# Side-chain edits in a nanobody designed against an Enterobacterales glycosyltransferase

Target, a glycosyltransferase from Enterobacterales (possibly a single domain): MTNSDTSDLYNNQKNIVFVITKSEVGGAQTWVSQLKFILEEKHNIFLITSETGWLTDFFEPEKVKIVPGLVSMLKPGAIFKISSALKEFNADLVISNSATAGLYSRLAKIFYRHKHIYVSHGWSCIYNGGRFEKIFCLIERFLSLLTNKVLCVSINDQYNATHVIGINADKTVVIRNSINPMEKKTSSIRNLKFCL

Starting binder, a 121-residue nanobody: EVQLVESGGGLVQPGGSLRLSCAASGSTFSILIMAWYRQAPGKGRELVAGINLFGGTFYADSVKGRFTISRDNAKNTLYLQMNSLRPEDTAVYYCAFVIQRGSYFDVHLYWGQGTLVTVSS

Backbone model:
């Protein structure tokens, strides 16, 4: 048992990048932090967000990239900054956690190919779309073509994904207790293992 | 309605030790993350150590190897064992709990009032 055993220990290690618009405490940010603690037992975990805050405190500075353009859908330069960060991190899997983060990071696939999980923490195109709801839902439907799995926080969230937005049902999965984790048996962990 | 109360601060000589405690009253369910922060005079508040439901821990580089975070889930009490204390550890120490009170979206950060730690000869 020599240097090859050390190399074998890292053979299945992946570089996983969370992308989320804001770093202030909230449901989505807490979900990311909890999953980071679980996944970092085996994997390298990185974060892309718009500014430092509560969430970035749990990451080593070299594993965080700040992309201020994440706060606005009118900052397409963020696509290039995210793709560059993904390349720097040698990303295998990207997990996006908000509408704008999901937009830019899925489009970054054009410049850096990766497996992508989008986590709906509530469909903002439906709840916050207002009179532009149909346009935003069409954008999310298109983005689902660039997405390997869509994790939904409830059965109703999954219904909205498939019936209101039009995302292929085969891509959707309901995650239960996404913030109230049980050890390694939560649906979030199970579904991530499936994609890894 | 959730209240966090820190204790165990005080004056200690360099190289000494202190143990901080933080007890939560009110709700005992859905405490997701427990953490210690500190704020030195003239500086911003910084994360010192954190612990999650799975026992996963995080430590600031400045305290690794000297501080140990732990919890007693039965008592909803968070601890910080501080060893080999240095003058730069002088700060007001705050506990902070991330608590989910119901739905997925009802997640809040609660702060204690703080306990002063002074490391001075």
């Amino acid at each position: 048992m020599t240097n090859s055993d050390t190399s074998d220990l890292y053979n299945n290690q992946k570089n996983i990048v969370f992308v989320i618009t804001k770093s202030e405490v909230g449901g989505a940010q807490t979900w990311v932090s909890q999953l980071k603690f679980i996944l970092e037992e085996k994997h390298n975990i990185f974060l892309i967000t718009s500014e430092t805050g509560w969430l970035t405190d749990f990451f080593e500075p070299e594993k965080v990239k700040i992309v201020p353009g994440l706060v606005s859908m009118l900052k397409p330069g963020a696509i290039f900054k995210i793709s560059s960060a993904l390349k720097e991190f040698n990303a295998d899997l990207v997990i996006s956690n908000s509408a704008t983060a999901g937009l830019y990071s899925r489009l970054a696939k054009i410049f850096y190919r990766h497996k992508h999980i989008y986590v709906s923490h509530g469909w903002s195109c439906i709840y916050n779309g207002g009179r532009f709801e149909k346009i935003f839902c069409l954008i999310e439907r298109f983005l689902s073509l660039l997405t390997n799995k869509v994790l939904c926080v409830s059965i109703n969230d999954q219904y909205n994904a498939t019936h209101v937005i039009g995302i292929n049902a085969d891509k959707t999965v309901v995650i239960r207790n996404s913030i109230n984790p049980m050890e390694k048996k939560t649906s979030s962990i199970r579904n991530l293992k499936f994609c890894l | 309605e959730v209240q966090l109360v820190e204790s165990g601060g005080g004056l200690v000589q360099p190289g000494g030790s202190l143990r901080l405690s933080c007890a939560a009253s009110g709700s005992t369910f859905s405490i997701l993350i427990m953490a210690w922060y500190r704020q030195a005079p003239g500086k911003g508040r910084e994360l010192v150590a954190g612990i999650n439901l799975f026992g996963g821990t995080f430590y600031a580089d400045s305290v690794k190897g000297r501080f140990t975070i732990s919890r007693d889930n039965a008592k909803n009490t968070l601890y910080l064992q501080m060893n080999s204390l240095r003058p730069e550890d002088t700060a007001v120490y705050y506990c902070a709990f991330v608590i989910q009170r119901g739905s997925y979206f009802d997640v809040h950060l609660y702060w204690g009032q703080g306990t002063l730690v002074t490391v001075s000869s």

The site combined helical target residues, including Thr30, Gln34, Phe37, Trp54 and Phe58, with loop residues such as Val25, Glu60, His121 and Ile179. All three of the binder's CDR loops and part of its framework met this surface. Residues were numbered sequentially along each chain, without an antibody numbering scheme.

All structures and effects on binding were computational predictions, and none was measured. Each variant was built from and compared with the best design so far, called the parent.

1. F58K changed a CDR2 phenylalanine that lay against target Phe37, Asp57 and Phe58. The computed result was tighter binding, and the variant became the parent. The lysine gave up Asp57 but stayed against both target rings and formed a salt bridge with target Glu60. It probably suited this spot because its hydrocarbon stem could cover aromatic surface while its charged tip reached an acid.

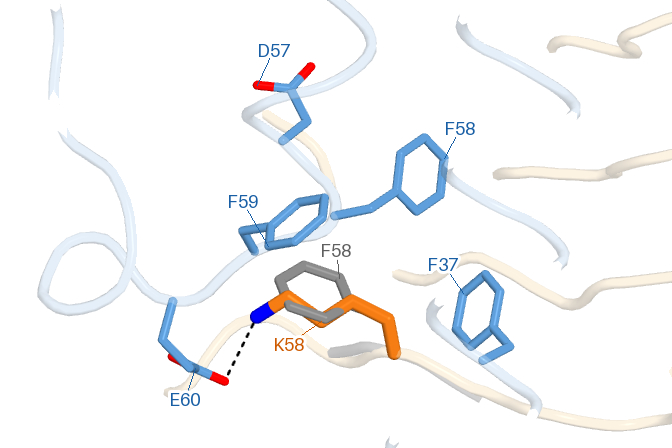
F58K with target Phe37, Asp57, Phe58 and Glu60, showing the old side chain in gray, the new one in orange and target residues in blue. Each close-up shows one of several predicted models, with close polar atoms joined by dashes; the text goes by what most predictions agree on, which may be fewer bonds.

2. G56Y+V98M altered a CDR2 glycine that grazed target Phe37 and a CDR3 valine that rested on target Val25, Thr30 and Trp54. By the model's reckoning, this was a much weaker binder than the parent. Tyr56 reached target Phe37, Ile38 and Glu41 and hydrogen-bonded to Lys185, while Met98 kept the valine's partners. However, binder Val107 lost target Gly26 and Gly27. Added bulk may have displaced the loops, though neither edit could be blamed individually.

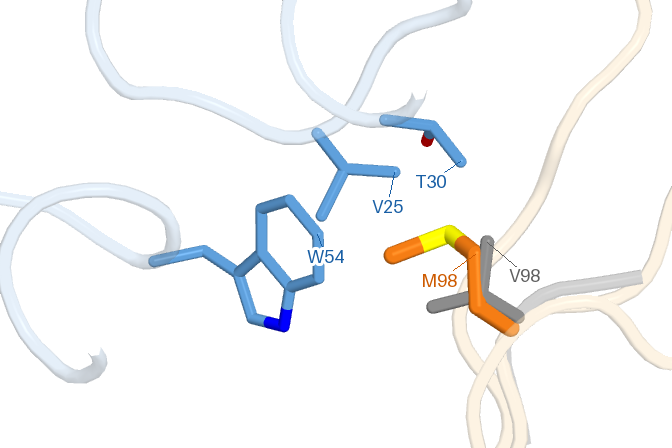
V98M with target Val25, Thr30 and Trp54.

3. N52L replaced a CDR2 asparagine lying against target Phe37. The edit was predicted to weaken binding. Leucine kept Phe37 and added target Gln34, while nearby binder Phe54 traded target Ile38 and Lys185 for Met182. A bulkier, nonpolar side chain here may have disturbed the seating of CDR2.

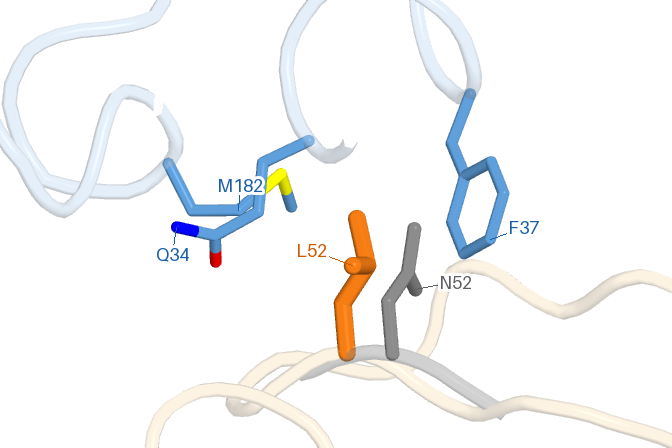
N52L with target Gln34, Phe37 and Met182.

4. L53F+G56S changed two CDR2 residues, a leucine touching target Pro181 and the glycine beside target Phe37. With these edits, affinity was expected to decrease. Phe53 left Pro181 and only brushed target Gln34, Ser56 settled against Phe37, and binder Phe105 lost target Val153. The new ring apparently found little to cover, but its effect could not be separated from the serine's.

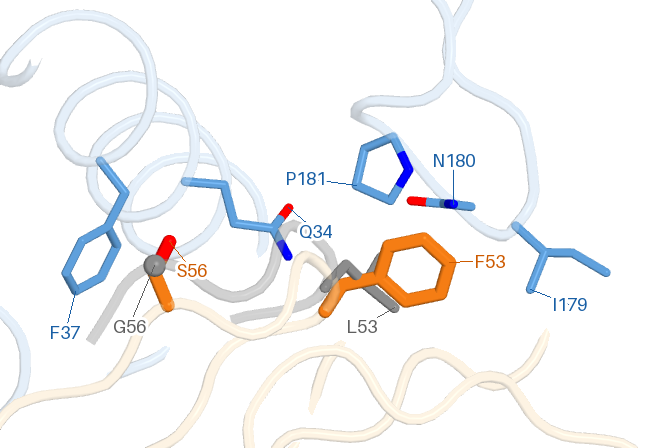
L53F+G56S with target Gln34, Phe37, Asn180 and Pro181.

5. L109I exchanged a CDR3 leucine in contact with target Val25 for its isomer. Modelled engagement of the target remained about the same, and the parent was kept. Isoleucine made the same contact, suggesting that either branching pattern could supply the nonpolar surface.

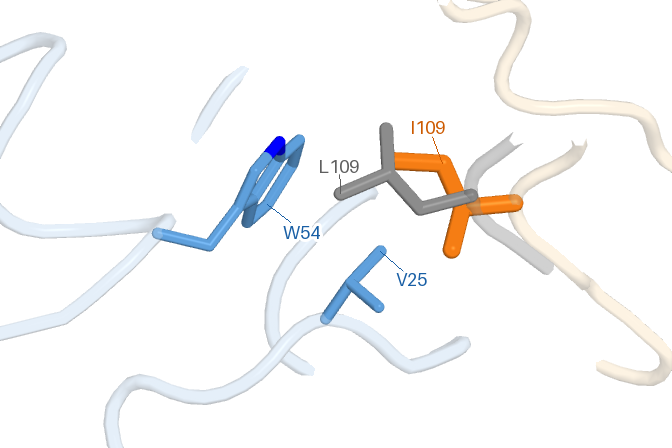
L109I with target Val25 and Trp54.

6. G56E placed an acid at the CDR2 glycine that skimmed target Phe37. The calculation gave much weaker binding. Glu56 lay against Phe37 and formed a salt bridge with target Lys185, but also approached the like-charged target Glu41. Repulsion may have contributed. Since uncharged replacements had also fared poorly, albeit in paired edits, a broader possibility was that the loop needed glycine's small size or backbone freedom.

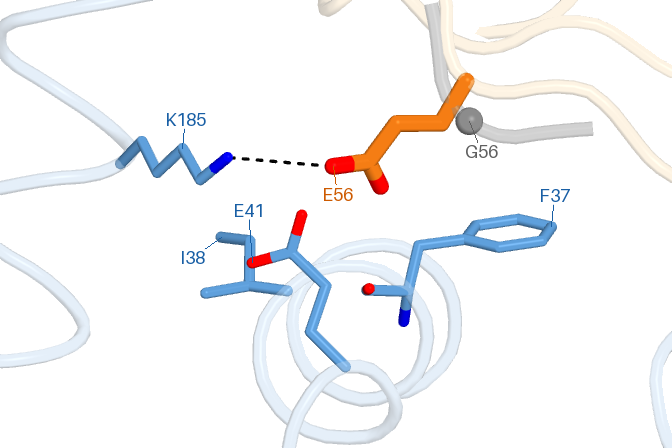
G56E with target Phe37, Glu41 and Lys185.

7. L32I altered a CDR1 leucine resting on target Thr30. The model rated the variant about as good a binder as the parent, which was retained. Isoleucine kept Thr30 and added target Gln34, so the extra contact seemed to be worth little.

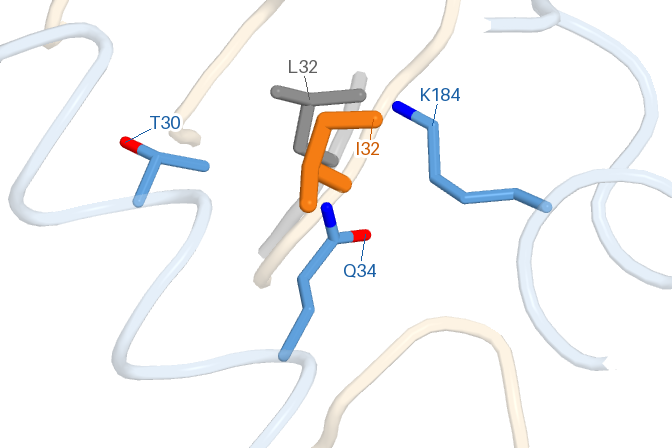
L32I with target Thr30 and Gln34.

8. V98H replaced the CDR3 valine seated against target Val25, Thr30 and Trp54. It was predicted to weaken binding greatly. The model could not place the variant reliably, so no new contacts could be read. A larger, polar ring plausibly fitted badly on this mostly nonpolar patch. Together with the earlier variant carrying methionine, the result hinted at a preference for a compact side chain.

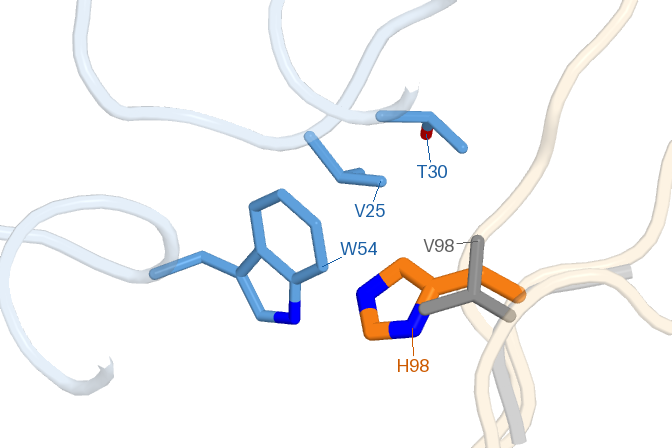
V98H with target Val25, Thr30 and Trp54.

9. K58H changed the CDR2 lysine that covered target Phe37 and Phe58 and paired with Glu60. Predicted affinity fell. Histidine kept both aromatic contacts but lost the salt bridge, and the binder also lost contact between its Phe54 and target Lys185, and between its Phe105 and target Val153. Like the original phenylalanine, the shorter and largely uncharged histidine probably offered too little to this acidic edge.

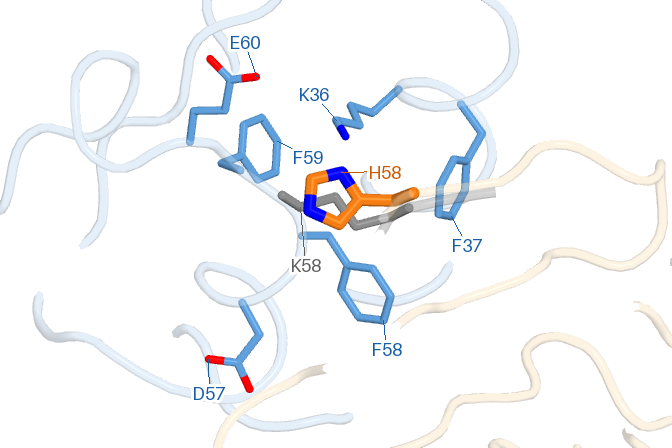
K58H with target Phe37, Phe58 and Glu60.

10. F54Y+L109T added a hydroxyl to a CDR2 ring touching target Gln34, Ile38, Pro181 and Lys185, and shortened the CDR3 leucine on target Val25. Computed engagement waned sharply, and no dependable binding arrangement emerged. Both edits brought polar groups to largely nonpolar contacts, which may have been costly, but either could have caused the loss.

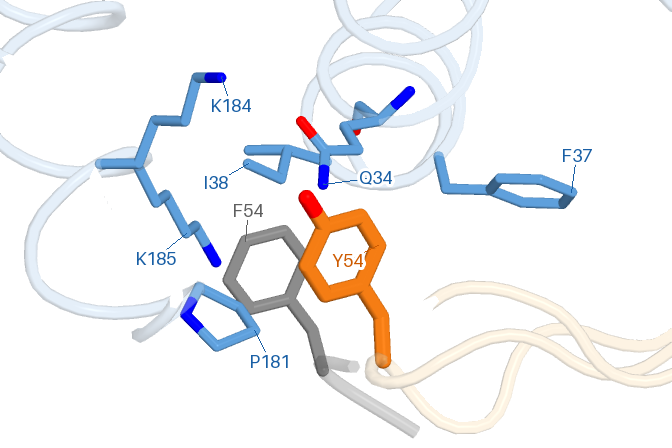
F54Y with target Gln34, Ile38, Pro181 and Lys185.

11. L53S+F105N replaced the CDR2 leucine on target Pro181 and a CDR3 phenylalanine on target His121 and Val153. Tighter binding was computed, and both edits passed into the new parent. Ser53 lightly touched target Gln34 and Asn180, and Asn105 only grazed His121. Meanwhile binder Leu32 and Tyr104 gained contact with target Ile179, and binder Phe54 lost Lys185. Smaller, polar side chains may have let their neighbours settle more closely, although neither edit was tested alone.

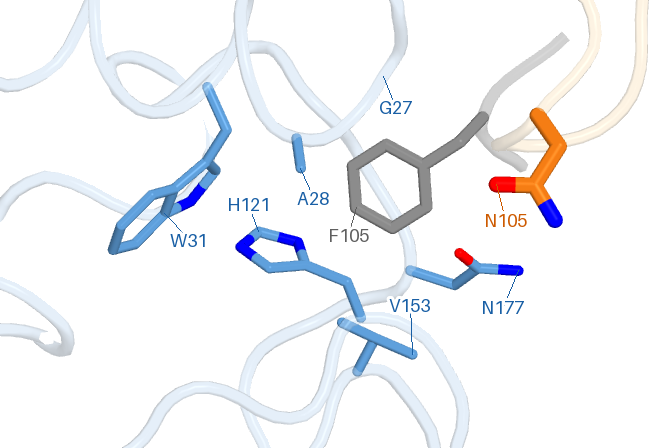
F105N with target Trp31, His121 and Val153.

12. L32I was tried again in this parent, where the CDR1 leucine touched both target Thr30 and Ile179. In the model, the two designs bound about equally well, so leucine stayed. Isoleucine kept Ile179 and exchanged Thr30 for target Gln34, while binder Lys58 lost target Phe37. The position again appeared to tolerate either isomer.

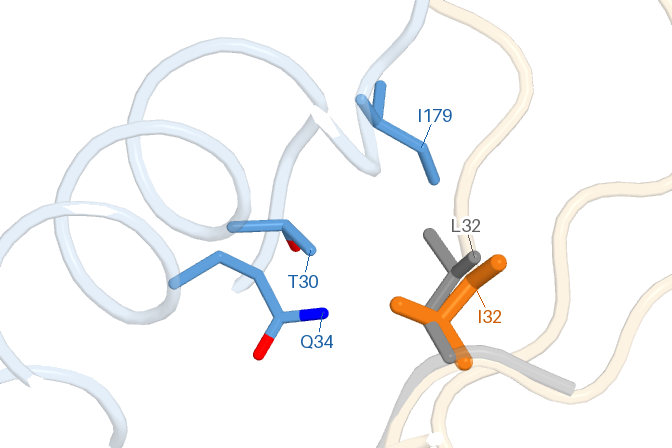
L32I with target Thr30, Gln34 and Ile179.

13. V107K replaced a CDR3 valine lying against target Gly26 and Gly27. A severe weakening of binding was predicted. The lysine left both glycines for target Thr30 and came near the like-charged target Lys184. Binder Leu32 and Tyr104 also lost target Ile179, and binder Phe54 lost Gln34. Glycines expose their backbone to close approach, which probably favored a short nonpolar partner over a long, charged one.

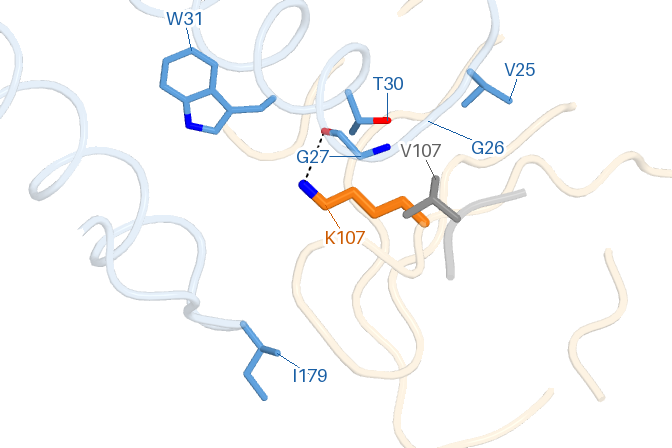
V107K with target Gly26, Gly27, Thr30 and Ile179.

14. G50E changed a CDR2 glycine that made only glancing contact with target Phe58. Affinity was expected to drop steeply, and the model found no trustworthy placement for the binder. The glycine may have been leaving room for the target's ring, in which case glutamate would have brought both crowding and charge to an aromatic surface.

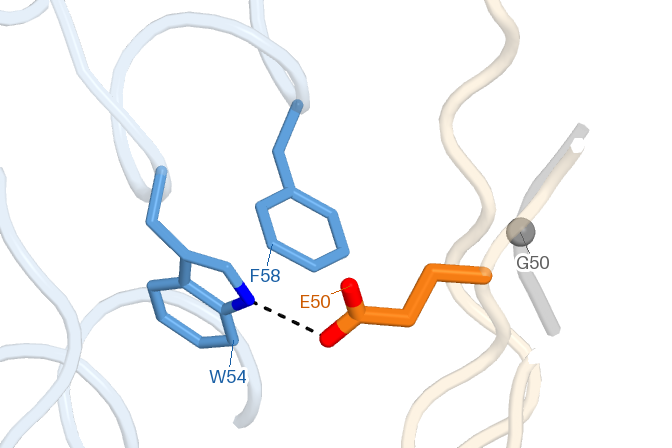
G50E with target Trp54 and Phe58.

15. N52S shortened the CDR2 asparagine against target Phe37. Modelled engagement intensified, and this variant became the parent. Serine kept the Phe37 contact, while binder Lys64 gained a salt bridge with target Glu60 and binder Val98 gained contact with target Thr30. Given the loss with leucine, a small polar residue here seemed to allow a better fit across the wider interface.

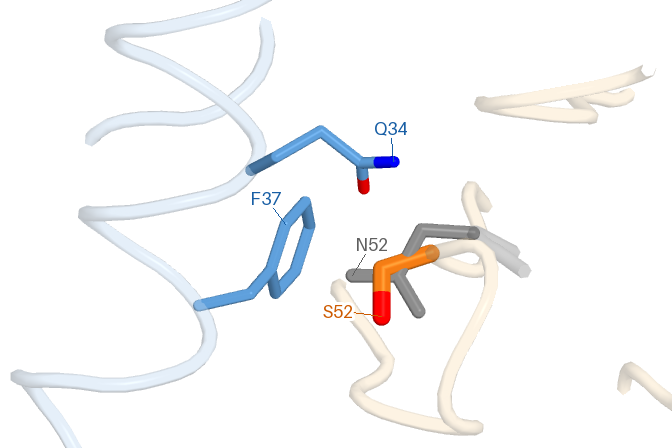
N52S with target Gln34 and Phe37.

16. Y104I removed a CDR3 tyrosine that hydrogen-bonded to target His121 and lay against His121, Val153 and Ile179. Computed binding was essentially unaltered, and the parent was kept. Isoleucine lost all these interactions and merely brushed target Gly27. The contacts did not explain why so little changed, but the tyrosine appeared less important than it looked.

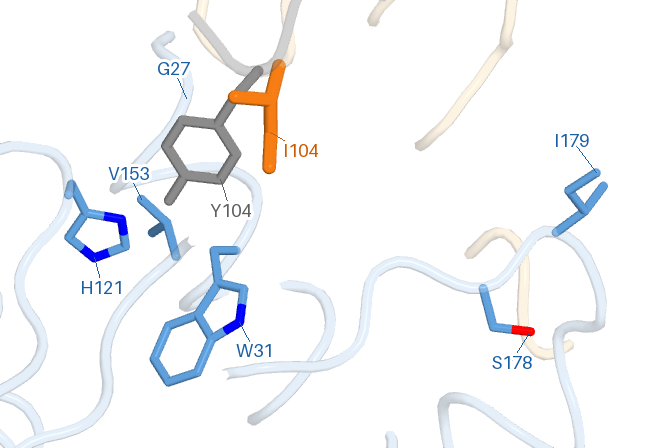
Y104I with target Gly27, His121, Val153 and Ile179.

17. G56N+L109R altered the CDR2 glycine near target Phe37 and the CDR3 leucine that now touched target Val25 and Trp54. The model judged this a far weaker binder than the parent and could not position it with confidence. Loss of the glycine or placement of a charge on the nonpolar patch could each have been responsible.

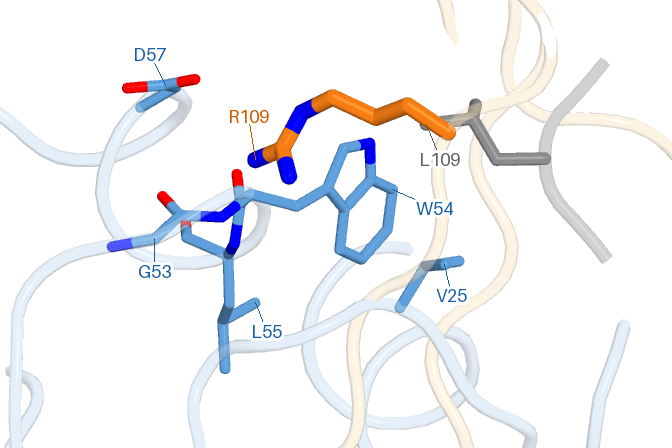
L109R, with the variant laid onto the earlier design's pose, beside target Val25, Trp54 and Asp57.

The best design was variant 15, which carried N52S+L53S+F58K+F105N and was predicted to bind far better than the starting nanobody.

Its sequence was: EVQLVESGGGLVQPGGSLRLSCAASGSTFSILIMAWYRQAPGKGRELVAGISSFGGTKYADSVKGRFTISRDNAKNTLYLQMNSLRPEDTAVYYCAFVIQRGSYNDVHLYWGQGTLVTVSS

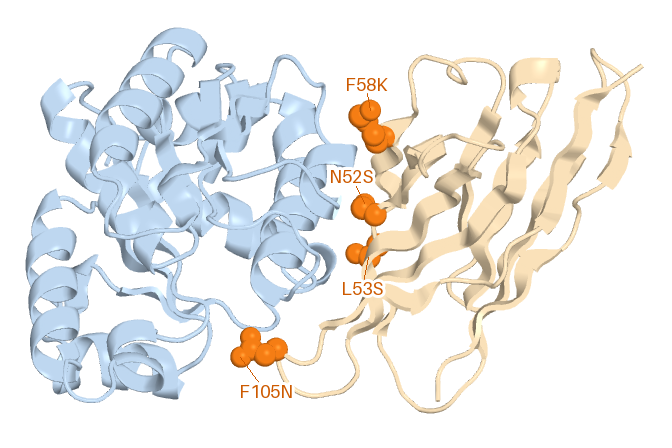
The final complex, with the target in pale blue, the binder in pale orange and side chains that differ from the start as orange spheres.

In this confidently modelled interface, binder Ile33 lay against target Gln34, Phe37, Trp54 and Phe58, and binder Leu47 against Asp57 and Phe58. Binder Tyr37 hydrogen-bonded to target Asp57, and binder Ser53 to Gln34 and Asn180. None of positions 33, 37 and 47 was varied. The salt bridge to target Glu60 came from binder Lys64, while Lys58 lay along target Phe37, Phe58 and Phe59, so its benefit may not have rested on charge pairing alone.

Overall, the predictions favored compact nonpolar side chains in CDR3: valine at binder position 98 against target Val25, Thr30 and Trp54, valine at 107 against the target's glycines, and leucine or isoleucine at 109. Either isomer also served at binder position 32, and tyrosine at 104 was replaceable. In CDR2 they favored serine at 52, lysine at 58 where the target's aromatic surface met its acidic edge, and retention of Phe54, although that residue was changed only in a pair. Small polar residues at binder positions 53 and 105 were favored in combination. The changes to avoid, on these predictions, were replacing binder Gly50 or Gly56, enlarging positions 52 or 98, and putting a long, charged side chain at 107 or possibly 109.